The surface this nanobody covers on its target, a DUF5655 domain-containing protein, is a patch of strands and adjoining loops that mixes small, aromatic and positively charged side chains. All structures and outcomes described here come from a computational model, so they are plausible predictions that no measurement has confirmed.

Target sequence: MTDDELLFFDSMPQMLPIYEAFCQGLADRGLAFTAKVSRTQISLRNRYVFAAVSLPWRKVKGWPEEYLLVSLGLSYHKESPRVAVATEPYPNRWTHHILLTTSKEVDAELLDWTEEAYRFALIK

Starting nanobody: QLQLVESGGGLVQAGGSLRLSCTASGSVYTQGWFRQGPGKEREFVAVIAVSDAETYYVDSVKGRFTISRDNAKNTLYLQMNSLKSEDTAVYYCAAGEQPFSRMAYWGKGTRVTVSS

Structure prediction before any mutation:
């Protein structure tokens, strides 16, 4: 965990344990990556960016006040009640946004989806 | 607010080449080209990620168009070779501020006309 990653959570420190669980879950699967911290997100990359996390920056109707947003890139539209928003900015590139409010939500399903995005980023 | 300014459009004979440019006024993560032909909806052409140079093209332009960037000038390029009449369109530069964001910023477009 870098100082930049810790500072990213200064405005909402209760989300840091969720991010730690997410990163640990990837590490436990042997998925090596680098993290880049910007003002609005932390992006995770292998060859390319496969996932990003962000904190709330505006109110969205029907969303909780506090969450960690996980964004995953896949070549297809993954349908699940856990996917809060999915967009296709250009053909065959789908972004999926998942809201996490507890570290228990960093489960095998989320990590499976993230590993799928990880593998897609390696070969695209 | 991020500004995108396109240039390089014009009239060219089929089989010819043009190079489009787009200068951004601030930081971008993803830049791309979209186009809108007469009576058609706007369609994706090509995109590049700034940090890793990942590129992606619509199938109809693969092998003929090349997207690239000059990061020092914050300028996006589209080299268009072997132009066809169906490439006639207004070409738009678009940009996103971060990974997985929508293309939130758009230029005013530059017209490309390919004559037979």

Residues are numbered sequentially along each chain, without an antibody numbering scheme. Each design is made from, and compared with, the current lead, initially the starting nanobody.

With Ala49Arg, in the binder's CDR2 loop, the modelled interface deteriorates. Alanine has no lasting contact, whereas arginine hydrogen-bonds to the backbone of target Val49 but approaches the positive charge of target Lys124. Binder Gln98 also loses its hydrogen bond to target Thr40. In this background, the costs may outweigh the new contacts.

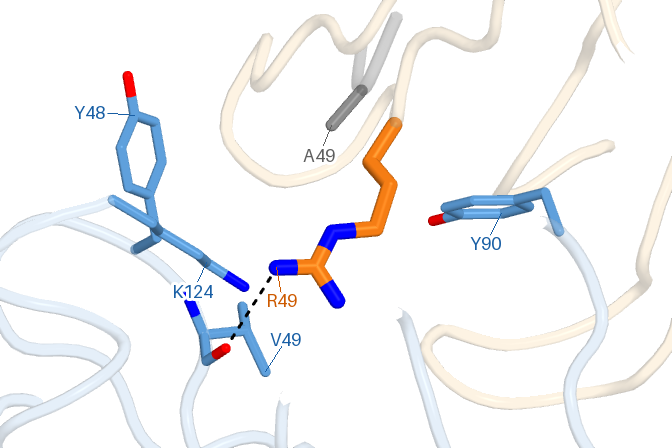
Ala49Arg is shown with the old side chain gray, the new one orange, and target Tyr48, Val49, Tyr90 and Lys124 blue. Only one of the repeated predictions is pictured each time, with dashes for its possible hydrogen bonds; the description keeps to bonds found in a majority of the models.

Pairing Ser51Asn in CDR2 with Arg102Lys in CDR3 improves the modelled interface, and this design becomes the current lead. Binder position 51 trades a faint contact with target Arg45 for one with target Lys36, while position 102 gives up its packing against target Thr87. These contacts do not explain the gain, and neither replacement can be credited alone.

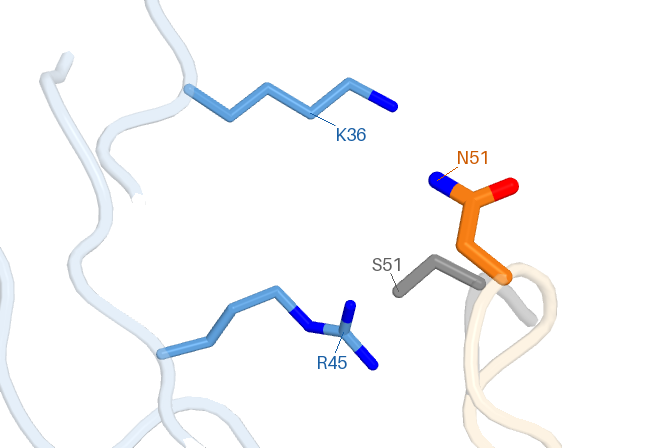
Ser51Asn with target Lys36 and Arg45.

Glu54Ser in CDR2 and Gln98Arg in CDR3 come together, and the modelled interface deteriorates sharply. Serine still touches target Tyr48 but cannot keep glutamate's salt bridge to target Lys124. Arginine lies against target Trp57, abandoning glutamine's contacts with target Thr40 and Gln41. Either loss could matter.

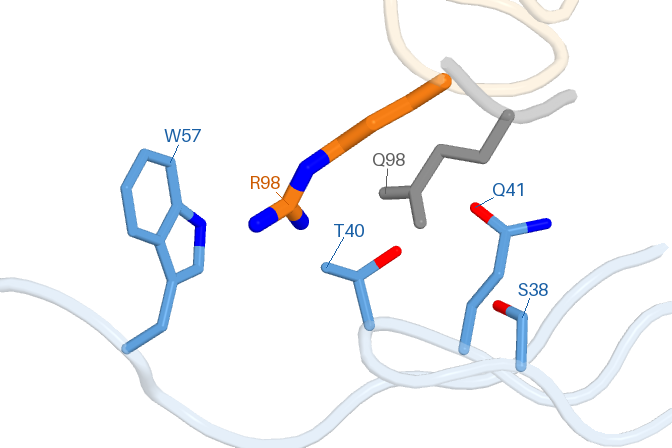
Gln98Arg with target Ser38, Thr40, Gln41 and Trp57.

Asp52Ser, in CDR2, makes the modelled interface deteriorate greatly. The aspartate forms a salt bridge with target Arg45 and rests against target Tyr48. With serine, the model cannot place the binder reliably, perhaps because a small neutral group cannot replace that charge pairing.

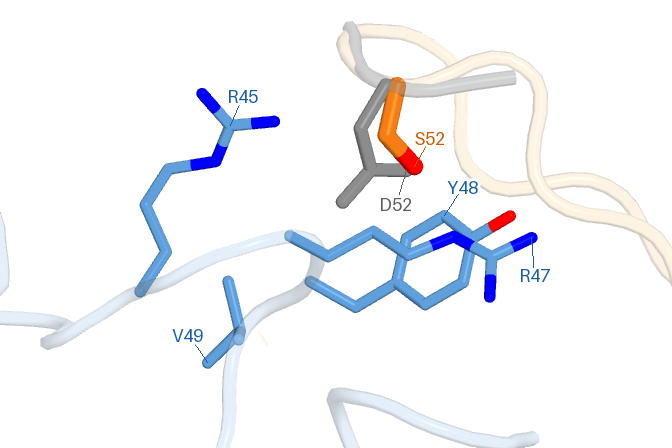
Asp52Ser, laid onto the earlier design's pose, with target Arg45, Arg47, Tyr48 and Val49.

When Asp52Glu is combined with Tyr56Arg, just beyond CDR2, the modelled interface deteriorates. The longer glutamate reaches the backbone of target Val49 but loses the salt bridge to target Arg45. Arginine keeps tyrosine's hydrogen bond to the backbone of target Pro91, yet gives up packing against target Tyr90 and Pro91 and brings positive charge near target Arg93. The two effects cannot be separated.

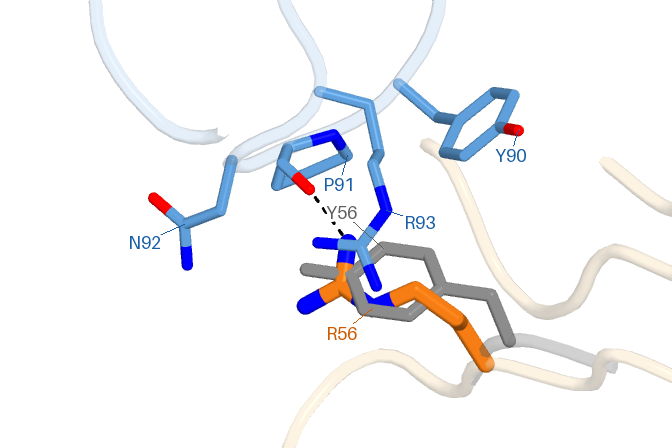
Tyr56Arg with target Tyr90, Pro91, Asn92 and Arg93.

Under Phe100Trp, in CDR3, the modelled interface deteriorates severely. The phenylalanine nestles among target residues Val49 to Ala52, Ser71 to Gly73, and Thr95. Tryptophan yields no dependable arrangement of the complex, suggesting that its larger ring does not fit this site.

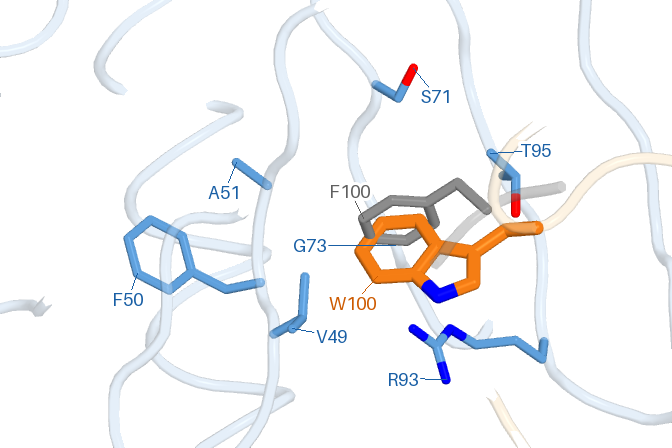
Phe100Trp with target residues including Val49, Phe50, Ser71 and Thr95.

The next design carries Val47Ile, just before CDR2, and the modelled interface deteriorates markedly. Valine sits against target Tyr90, while with isoleucine the binder's position becomes uncertain. Both side chains are hydrophobic, so shape is the likelier problem.

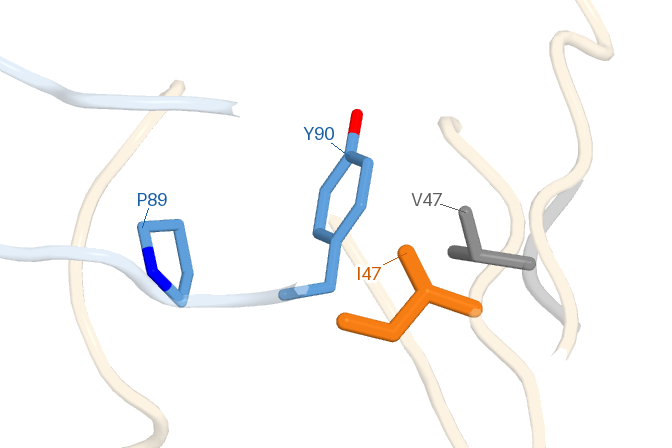
Val47Ile with target Pro89 and Tyr90.

Glu54Gly brings a large deterioration in the modelled interface. Glycine has no side chain to meet target Tyr48 or pair with target Lys124, and it may also loosen the loop. The predicted complex is too uncertain to show what takes the place of those contacts.

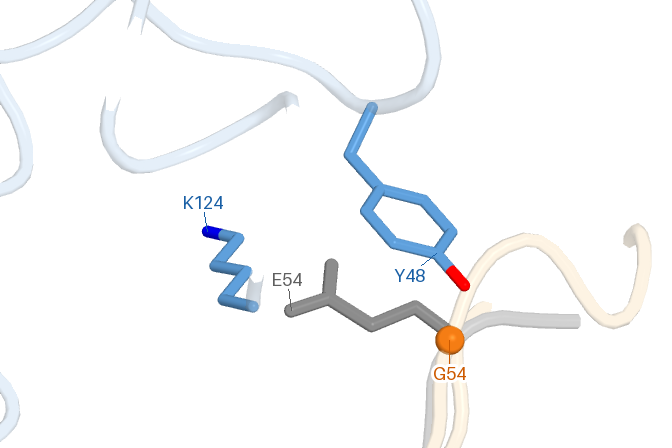
Glu54Gly, laid onto the earlier design's pose, with target Tyr48 and Lys124.

With Val47Ser, the modelled interface deteriorates steeply. No trustworthy placement emerges, and a small polar serine is probably a poor substitute for valine against the ring of target Tyr90. Taken with the isoleucine result, this suggests that both size and hydrophobicity matter here.

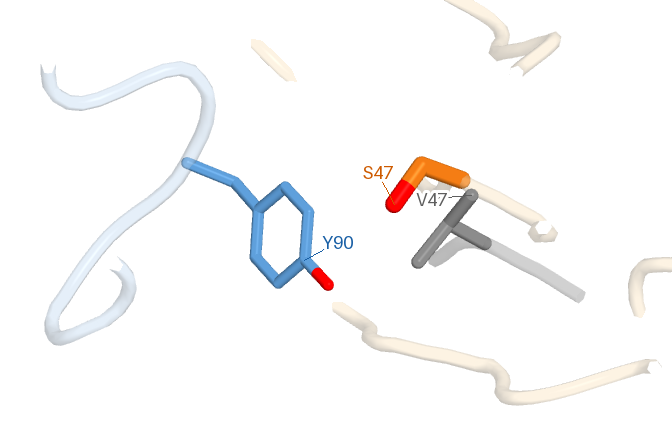
Val47Ser with target Tyr90.

Tyr56Met causes the modelled interface to deteriorate substantially. Methionine still lies against target Tyr90, Pro91 and Arg93, but the hydrogen bond to the Pro91 backbone disappears. Flexible hydrophobic packing apparently cannot stand in for a rigid ring bearing a hydroxyl.

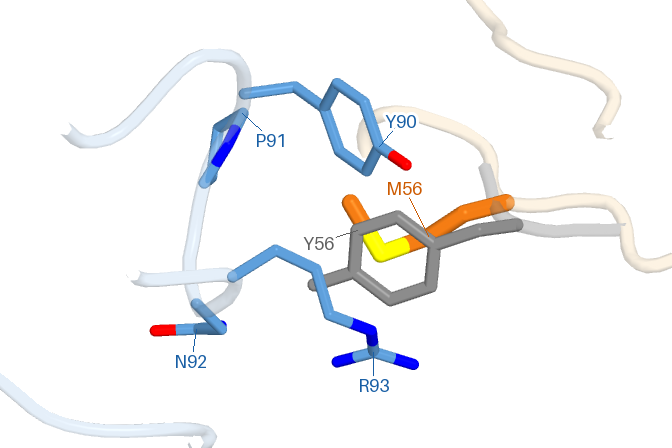
Tyr56Met with target Tyr90, Pro91, Asn92 and Arg93.

With Tyr29Asp, in CDR1, the modelled interface improves, and the replacement joins the current lead. Tyrosine only grazes target Val49, and aspartate has no persistent partner. Added negative charge might suit this basic surface, but no direct contact accounts for the result.

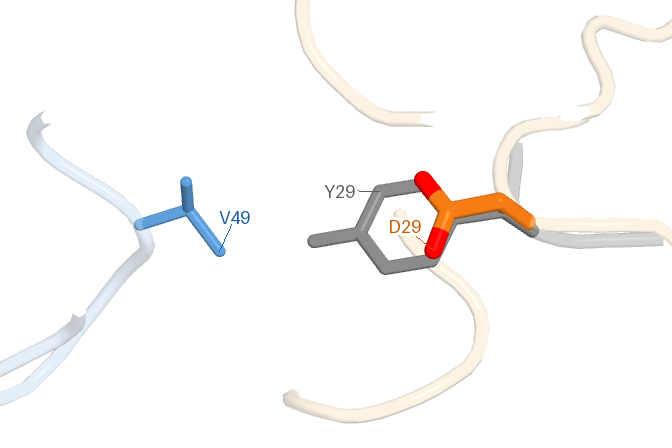
Tyr29Asp with target Val49.

Asp52Val and Tyr56Glu together make the modelled interface deteriorate greatly. In the current lead, the aspartate touches target Tyr48, and the tyrosine engages target Tyr90, Pro91 and Arg93. Once both are replaced, the model settles on no convincing complex, so each one's share is unknown.

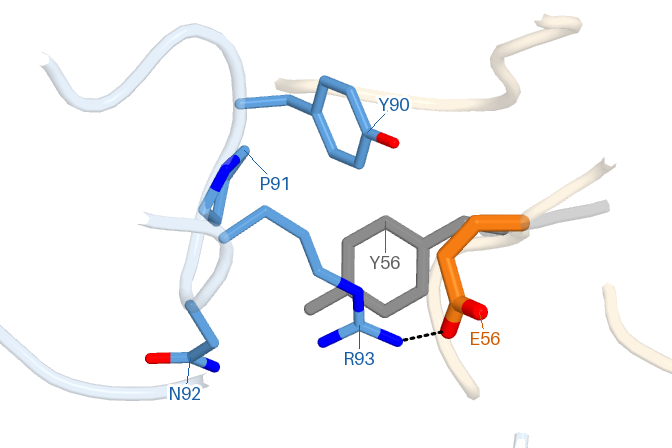
Tyr56Glu with target Tyr90, Pro91, Asn92 and Arg93.

After Gln98Thr, the modelled interface deteriorates sharply. Threonine stays against target Gln41 but loses the hydrogen bond to target Thr40, and binder Phe100 loses touch with target Leu72. Glutamine seems to offer a polar group at a distance that neither threonine nor the longer arginine matches.

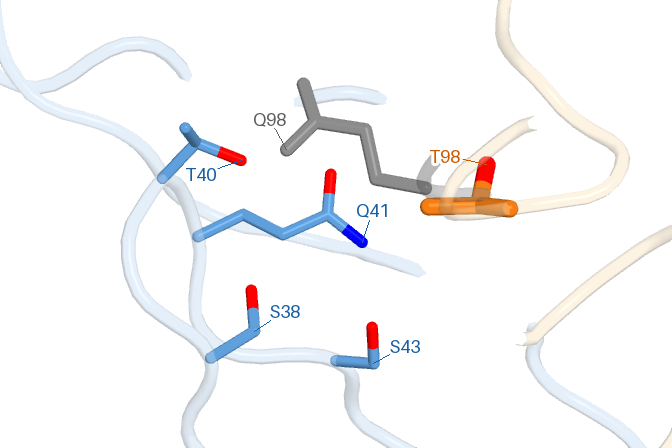
Gln98Thr with target Ser38, Thr40, Gln41 and Ser43.

Phe100Tyr adds a hydroxyl, and the modelled interface deteriorates severely. Tyrosine gains hydrogen bonds, including to the backbone of target Val49 and Phe50, but no longer packs against target Phe50, Ala51 or Leu72. Binder Gln98 and Pro99 also lose their hydrogen bonds to target Thr40 and Gln41. Accommodating the hydroxyl appears to disturb the surrounding loop, so new hydrogen bonds need not mean a net gain.

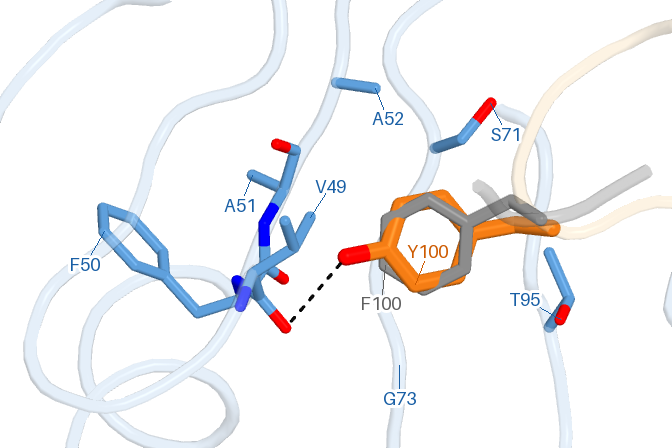
Phe100Tyr with target residues including Val49, Phe50, Ala51 and Thr95.

Ala49Arg is now made in the current lead, and the modelled interface improves, so it is carried forward. Unlike alanine, arginine again bonds to the backbone of target Val49, still close to target Lys124. This time binder Asn51 gains a backbone hydrogen bond to target Arg45 and contact with target Val49, whose backbone also bonds to binder Asp52. The earlier attempt lacked binder Asp29, Asn51 and Lys102, and that background plausibly lets CDR2 settle more favorably around the arginine.

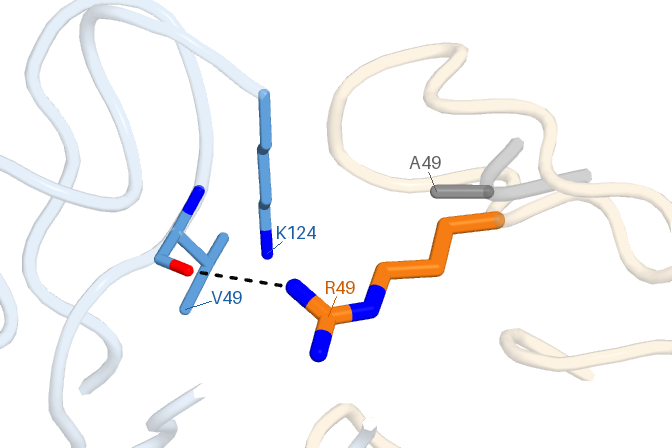
Ala49Arg with target Val49 and Lys124.

With Tyr56Gln, the modelled interface deteriorates markedly. Glutamine keeps the contact with target Tyr90 and the bond to the backbone of target Pro91, while exchanging packing against target Arg93 for a hydrogen bond. Read alongside methionine, this suggests that the position needs ring packing and hydrogen bonding together.

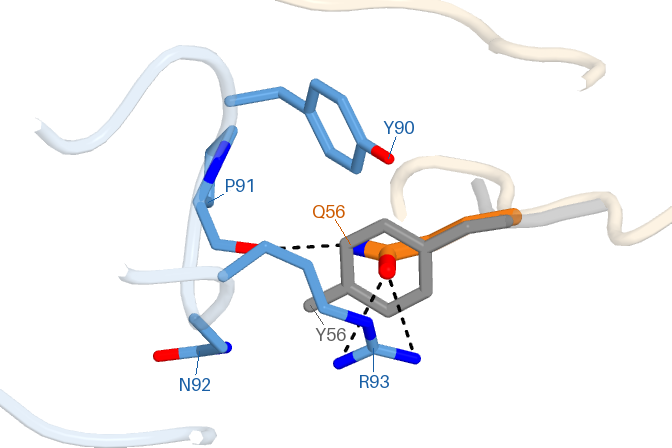
Tyr56Gln with target Tyr90, Pro91, Asn92 and Arg93.

Arg49Asp reverses a charge, and the modelled interface deteriorates greatly. An acid might seem suited to nearby target Lys124, but aspartate finds no stable contact, and the bond to the backbone of target Val49 is lost. The binder shifts, and its Gln98 and Pro99 lose hydrogen bonds to target Ser38 and Gln41. Reach may matter more here than charge.

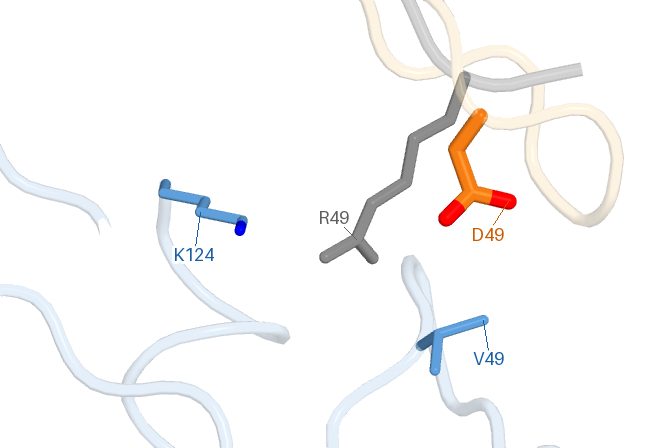
Arg49Asp with target Val49 and Lys124.

Glu54Ser on its own makes the modelled interface deteriorate steeply. Serine retains contact with target Tyr48 but loses the salt bridges that glutamate now makes with target Arg93 and Lys124. Binder Arg49 also loses its bond to target Val49. As with glycine, the missing negative charge is a likely cause.

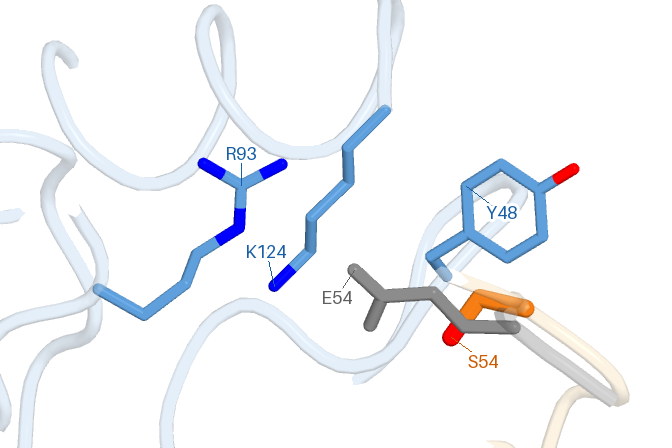
Glu54Ser with target Tyr48, Arg93 and Lys124.

The best design overall carries Tyr29Asp, Ala49Arg, Ser51Asn and Arg102Lys. Its modelled interface improves greatly on that of the starting nanobody and is predicted with confidence.

Final nanobody: QLQLVESGGGLVQAGGSLRLSCTASGSVDTQGWFRQGPGKEREFVAVIRVNDAETYYVDSVKGRFTISRDNAKNTLYLQMNSLKSEDTAVYYCAAGEQPFSKMAYWGKGTRVTVSS

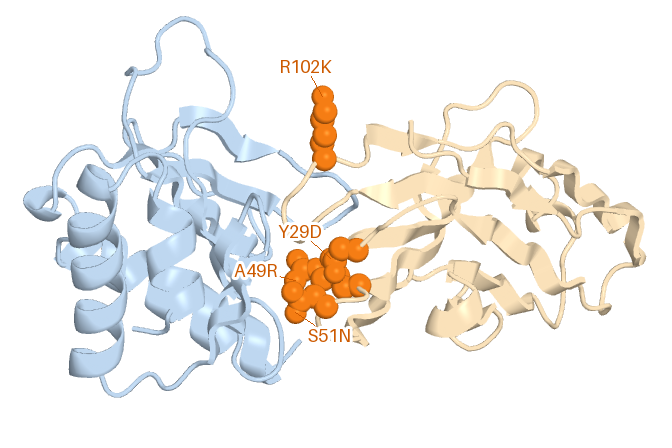
The whole final complex, with the target pale blue, the binder pale orange and the side chains that differ from the start as orange spheres.

Against this target, the predictions favor a binder with phenylalanine at position 100, seated among the target's strands, and glutamine at 98, which joins binder Pro99 in hydrogen bonding around target Ser38 to Gln41. The target loop around Tyr90 is met by binder Phe44, a compact hydrophobic Val47, and Tyr56 with both ring and hydroxyl. Binder Asp52 and Glu54 supply acids beside target Arg45, Arg93 and Lys124. Arginine at binder position 49 is favored in the company of Asp29, Asn51 and Lys102, though not in the starting background.

The predictions argue against enlarging or hydroxylating the ring at binder position 100, resizing the side chains at 47 or 98, making 56 nonaromatic, removing the acids at 52 or 54, or placing aspartate at 49.